The target is the RNA polymerase sigma factor 54 core-binding domain-containing protein from Niallia circulans, possibly a single domain of it.

Target sequence: MNNPLIEVDQYIDEKINNLIDYVKSPSGNLYDFLLEQARFLNLSTLDFKYLSYFIYTVDENGYLSQPLESICSDFHIEKEKGEFILDILHGLEPAGIGARNLQESLLIQLQRKYSDNKLAQLIITDYFNLFASKKWRLIEKKLSVSIKKIQEIKDLIETLQPRPGL

Starting minibinder sequence: MERERRERGGGRSPESRERIAKLYDKIKKALYDAFVEYMEIYEKRLEEAKGDEEKRKKIEKRIEEATERYVDNMVELAREFIQALRQ

Folding the sequences together gives this model.
Amino acid sequence: MNNPLIEVDQYIDEKINNLIDYVKSPSGNLYDFLLEQARFLNLSTLDFKYLSYFIYTVDENGYLSQPLESICSDFHIEKEKGEFILDILHGLEPAGIGARNLQESLLIQLQRKYSDNKLAQLIITDYFNLFASKKWRLIEKKLSVSIKKIQEIKDLIETLQPRPGL
Amino acid sequence: MERERRERGGGRSPESRERIAKLYDKIKKALYDAFVEYMEIYEKRLEEAKGDEEKRKKIEKRIEEATERYVDNMVELAREFIQALRQ
């Protein structure tokens, strides 16, 4: 008991080996693609490890499957650090990867691909529920924009990838 | 029956995914609990070394090493979990 670090490492190694024996499988292309991008960012060793964890929490649709606050709690890190790592993930390809939900994914994609279309960004930011529910007349009234313009925004958003991990 | 699941893009059955997720959660919890116990030991040693800056620096380095190992273990566990779900 003079080195509890070694005893903890041995316990952890045993538990991980049991998981490996149970679930051994080949790796997926999405996670390799994200990790390769992360390697080119010249992050500190620890920030790269945090980003690697965030990458592995991205589900098959491309969304973050563990809430940011829960990740921060697991690592005993401040929310600002977690947001910093998540912002890095949001900057990777494909656009919209690692978003917390569809709304955030679409906004990230709009900001990257259509940065000068402020109306599209406003609709996704502030009127997403009306847009998703196809309440075109309500959006027309609230924003004083034509139905034709709303149709143009709908067509533009339909070019985006709702599930960027696929 | 097995053919139908393969036609839908493959992957594990819902029952198998649930068992894998439960194992992942159990191991993750064990890693976290062990890490917290470890940190409590070393934080107590830091308090006992109050006034001995050289001893405190050694303890702080051990805390840093344990944190890096914990993060490494969590990353590897997450990787294995994702690989298991995609079989």

Every structure and effect described here comes from computational prediction, and none has been measured.

The first candidate carries p.Glu80Lys in the binder's third helix, where the glutamate has no consistent contact with the target. Predicted binding is weaker. The lysine finds no partner either, so the contacts do not explain the cost of reversing this charge. The starting design remains the incumbent.

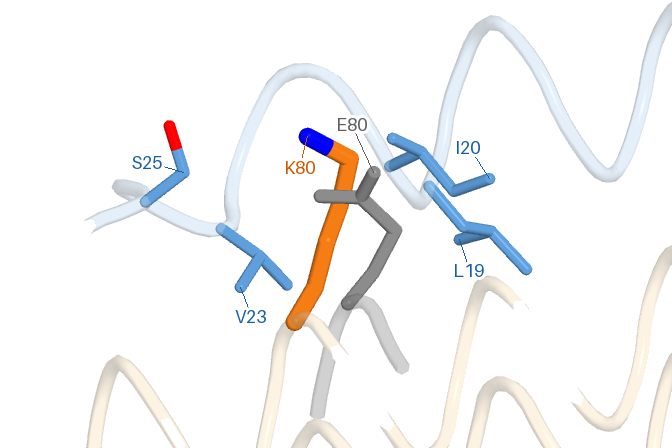
The p.Glu80Lys site, with the old side chain in gray, the new one in orange, and target Leu19, Ile20, Val23 and Ser25 in blue. Here and below, any dashes link polar atoms that lie close in one sampled model; some don't hold up in repeat predictions, and the text doesn't count them.

Further along that helix, p.Gln83Tyr replaces a glutamine that also lacks a regular partner. This candidate is a better predicted binder and becomes the incumbent. Tyr83 lies against target Gly28 and Tyr31, and its broad ring probably covers surface that glutamine leaves exposed. The gain comes even though binder Lys28 loses its hydrogen bonds to target Tyr53 and Gln66, and binder Ala78 leaves target Tyr56.

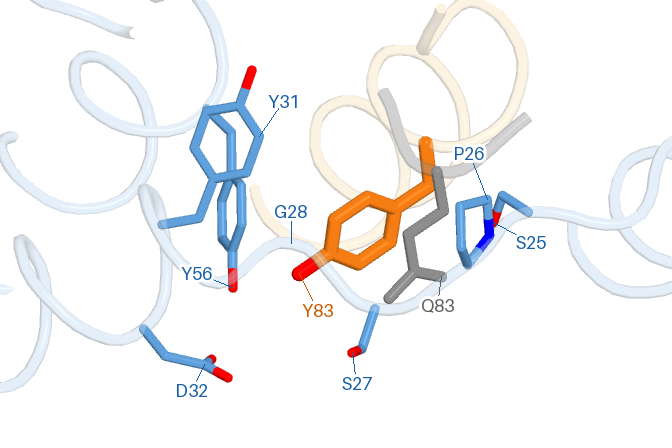
Position 83 in p.Gln83Tyr, shown with target residues including Gly28, Tyr31 and Tyr56.

In the second helix, p.Tyr38Lys removes a tyrosine that rests on target Pro4 and Leu5 and hydrogen-bonds to their backbone. The candidate outperforms the incumbent in silico, and Lys38 is carried forward. The lysine holds no lasting contact, but binder Lys28 regains its hydrogen bonds to target Tyr53 and Gln66. Removing the ring may let the helix settle more favorably elsewhere.

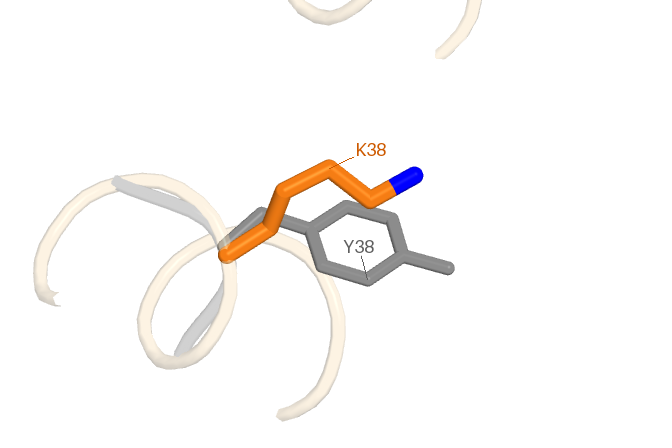
The p.Tyr38Lys site, with the old binder overlaid on the new pose and no target residue near enough to draw.

Next, p.Arg12Glu reverses the charge of a binder loop residue that does not reliably reach the target. Predicted binding is essentially unchanged, and the incumbent stays. Glutamate is equally unengaged, which suggests that charge matters little here.

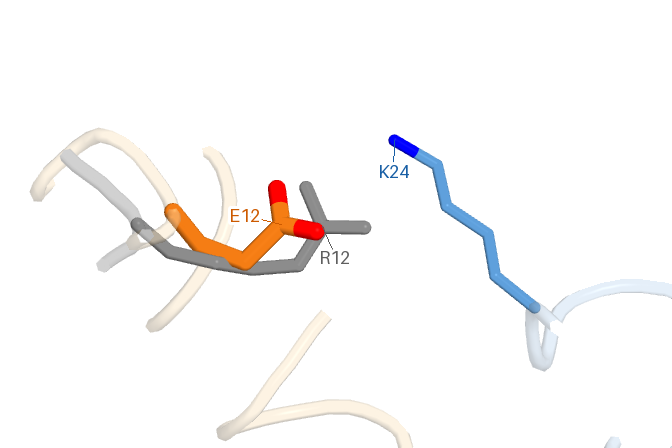
The p.Arg12Glu site and target Lys24, with the old binder superposed on the new pose.

Another candidate combines p.Arg12Leu with p.Lys28Asn. Arg12 is free, while Lys28, in the second helix, forms a salt bridge with target Asp74 and hydrogen bonds with target Tyr53 and Gln66. The result is a far poorer predicted binder and is dropped. No reliable binding arrangement emerges, so new contacts cannot be assigned. Asparagine, shorter and neutral, is the likelier cause because it cannot keep the salt bridge, but the leucine may contribute.

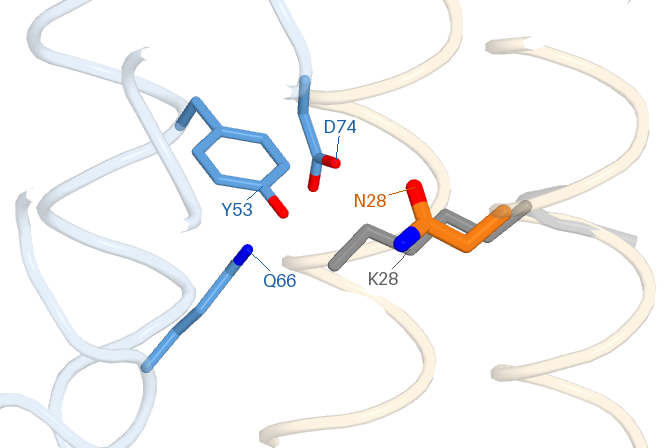
The p.Lys28Asn site with target Tyr53, Gln66 and Asp74, the variant being laid onto the earlier design's pose.

The pair p.Ala84Lys and p.Leu85Val alters neighbors in the third helix, neither in sustained contact with the target. It underperforms in silico and is not kept. Lys84 only grazes the target stretch from Tyr22 to Ser25, and Val85 stays unengaged. The binder shifts, picking up contacts with target Asp9, Ile16 and Val23, while its Glu80 loses a contact with target Leu19 that the incumbent has acquired. Either the bulk of lysine or the lower helix propensity of valine could be responsible.

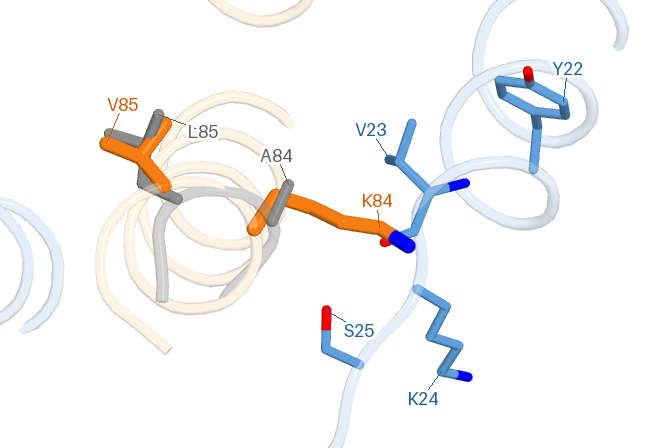
The p.Ala84Lys and p.Leu85Val sites with target Tyr22 through Ser25, the old binder overlaid on the new pose.

With p.Val36Leu, a second-helix side chain that just brushes target His76 grows longer. The candidate is on a par with the incumbent in silico, so valine stays. Leucine does sit against His76, but binder Lys28 loses its bond to target Gln66 and binder Glu80 leaves target Leu19, perhaps cancelling the benefit.

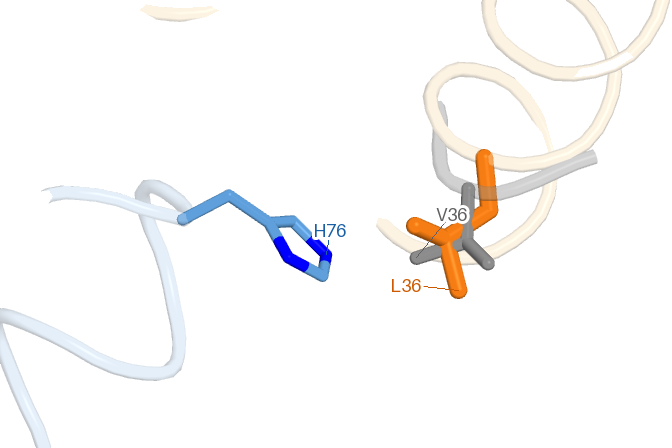
The p.Val36Leu replacement beside target His76.

The conservative replacements p.Arg5Lys, in the first helix, and p.Arg12Lys, in the loop, affect arginines with no stable target partners. Predicted binding holds about level, and neither is adopted. Both lysines remain free, and the preserved charges probably make the exchange easy to tolerate, although the binder moves and its Lys28 loses the bond to target Tyr53.

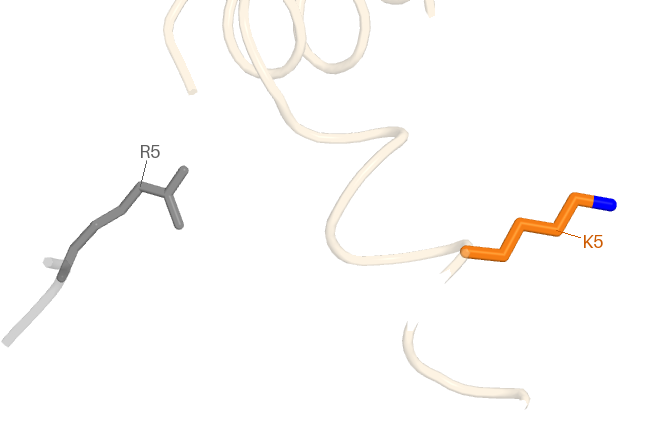
The p.Arg5Lys site, with the old binder superposed on the new pose and no target residue within drawing range.

An aromatic ring takes the place of the unengaged loop arginine in p.Arg12Tyr. This is a poorer predicted binder, and Arg12 is retained. The tyrosine skims target Tyr22, Val23 and Lys24 as the binder repositions. Binder Leu23 meets target Tyr22 and binder Arg69 forms a salt bridge with target Asp13, but the Lys28 bond to target Gln66 and the Glu80 contact with target Leu19 disappear. Since glutamate and lysine are tolerated, the loop may prefer a flexible, charged side chain.

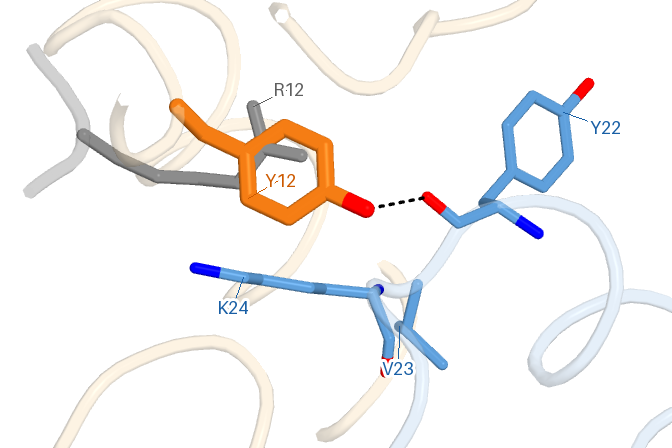
The p.Arg12Tyr site near target Tyr22, Val23 and Lys24, with the old binder laid onto the new pose.

In p.Ile20Glu, a second-helix isoleucine with no persistent target contact becomes acidic. Predicted binding weakens, leaving the incumbent in place. Glu20 makes only glancing contact with target Tyr11. The binder shifts, adding packing on target Leu46 and Tyr56 but losing the bond from its Lys28 to target Gln66. The isoleucine may support the binder's own fold, though the contacts cannot establish that.

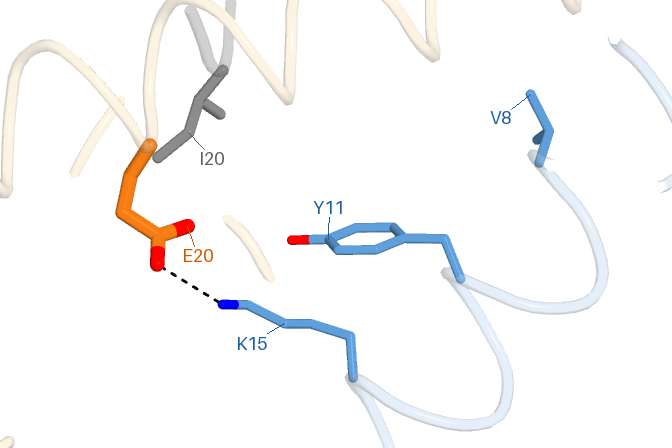
The p.Ile20Glu replacement with target Val8, Tyr11 and Lys15.

The following candidate joins p.Lys28Ser to p.Ile82Met. Lys28 links to target Tyr53, Gln66 and Asp74, and Ile82, in the third helix, leans on target Tyr31. The pair underperforms by a wide margin in silico and is discarded. Serine keeps none of the lysine's contacts, while methionine reaches both Tyr31 and Tyr56. In the shifted complex, binder Arg86 meets target Glu60 and binder Glu80 leaves target Leu19. Both candidates that shorten and neutralize Lys28 suffer badly, which implicates that residue, although neither changes it alone.

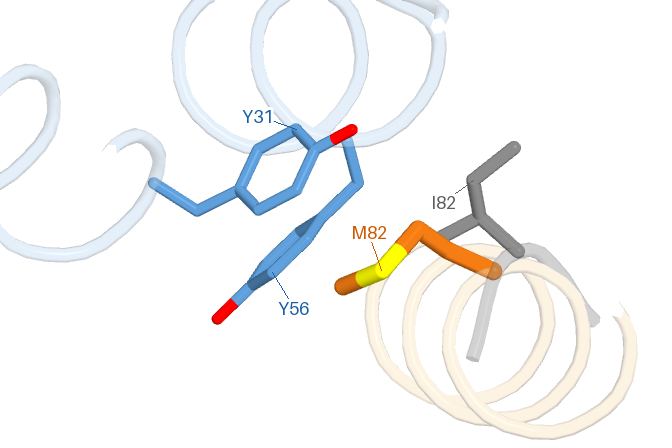
The p.Ile82Met site with target Tyr31 and Tyr56, the old binder overlaid on the new pose.

Together, p.Glu76Arg and p.Ala84Leu enlarge third-helix residues that have no regular hold on the target. The candidate is a poorer predicted binder and is set aside. Arg76 comes only fleetingly near target Asp13, Ile16 and Asn17, and Leu84 finds no partner. The binder moves, bringing its Ile82 onto target Tyr56 and taking its Phe35 off target His76. Position 84 may suit a small residue, but both larger ones come with a second replacement.

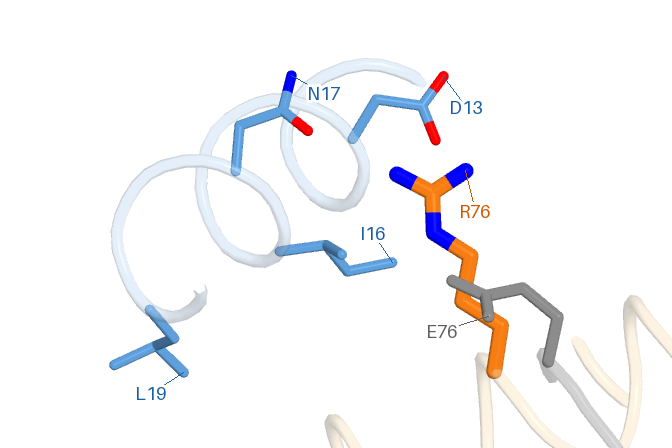
The p.Glu76Arg replacement with target Asp13, Ile16, Asn17 and Leu19.

On its own, p.Arg12Lys exchanges the free loop arginine for another long cation. There is no appreciable change in predicted binding, and the incumbent stands. Lys12 also stays unengaged, consistent with a tolerance for charged residues here, and a new contact between binder Arg86 and target Glu60 brings no evident benefit.

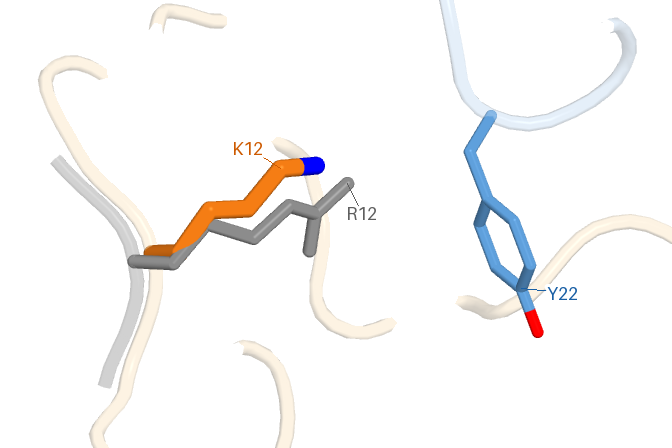
The p.Arg12Lys site and target Tyr22, with the old binder superposed on the new pose.

The replacements p.Tyr32Ile and p.Glu80Asp involve separate helices. Tyr32, in the second, lies against target Asp74 and His76 and hydrogen-bonds to the latter, while Glu80, in the third, touches target Leu19. Predicted binding is stronger, and this candidate becomes the incumbent. Ile32 keeps only the Asp74 contact, and Asp80 meets both Leu19 and Ile20. Binder Arg12 now rests on target Tyr22 and hydrogen-bonds to its backbone, and binder Tyr83 reaches target Val23. The smaller side chains may allow a closer fit, but their contributions cannot be separated.

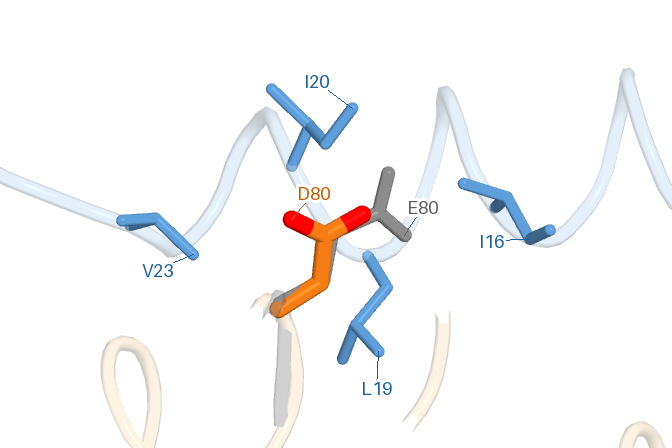
The p.Glu80Asp site with target Ile16, Leu19, Ile20 and Val23, the old binder laid onto the new pose.

At the end of the third helix, p.Arg86Gln replaces an arginine that hydrogen-bonds to target Tyr31 and packs against it and target Glu60. The candidate is neither a better nor a poorer predicted binder, so Arg86 stays. Glutamine keeps the hydrogen bond without the packing, while binder Lys38 gains a salt bridge to target Asp9 and binder Asp80 reaches target Val23. Positive charge therefore seems dispensable at position 86.

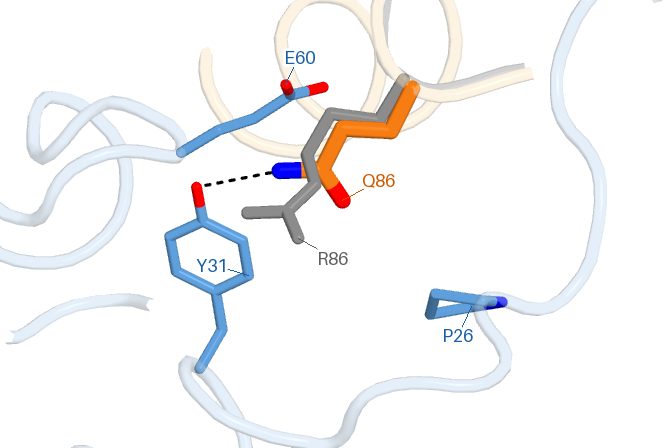
The p.Arg86Gln replacement with target Pro26, Tyr31 and Glu60.

The best design overall carries p.Tyr32Ile, p.Tyr38Lys, p.Glu80Asp and p.Gln83Tyr. Its predicted binding is far stronger than that of the starting design, and its interface is modelled with confidence.

Final sequence: MERERRERGGGRSPESRERIAKLYDKIKKALIDAFVEKMEIYEKRLEEAKGDEEKRKKIEKRIEEATERYVDNMVELARDFIYALRQ

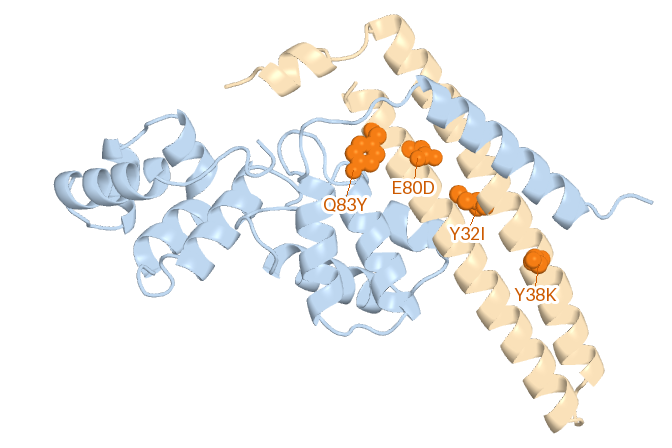
The whole final complex, with the target in pale blue, the binder in pale orange and side chains that differ from the start as orange spheres.

The predictions favor a binder whose third helix lays nonpolar side chains along the target's aromatic-rich surface. Binder Tyr70, Val71, Met74, Val75, Ala78 and Ile82 together cover target Leu46, Tyr50, Tyr53, Phe75 and Tyr31, with Arg79 on target Tyr56. Salt bridges join binder Asp72 to target Lys49 and binder Arg69 to target Asp9. In the second helix, Leu23, Ile27, Leu31 and Ala34 line the target from Val8 to Leu19, and Phe35 meets target His76. Support for these positions comes mostly from the modelled structure, since only Ile82 is varied.

Among the positions varied, the predictions favor a long, positive side chain at binder position 28, reaching target Asp74, and an aromatic ring at 83, which ends up against target Val23 and Pro26. They prefer lysine to tyrosine at 38, and isoleucine at 32 combined with aspartate at 80. Position 12 accepts either charge before those paired replacements bring it against target Tyr22, and 86 accepts a neutral hydrogen-bonding residue. They disfavor short neutral residues at 28, tyrosine at 12, glutamate at 20, lysine at 80 and larger residues at 84, though the evidence at 28 and 84 comes only from paired replacements. Added contacts often bring no predicted gain when established ones are lost, so each replacement is best judged across the whole interface.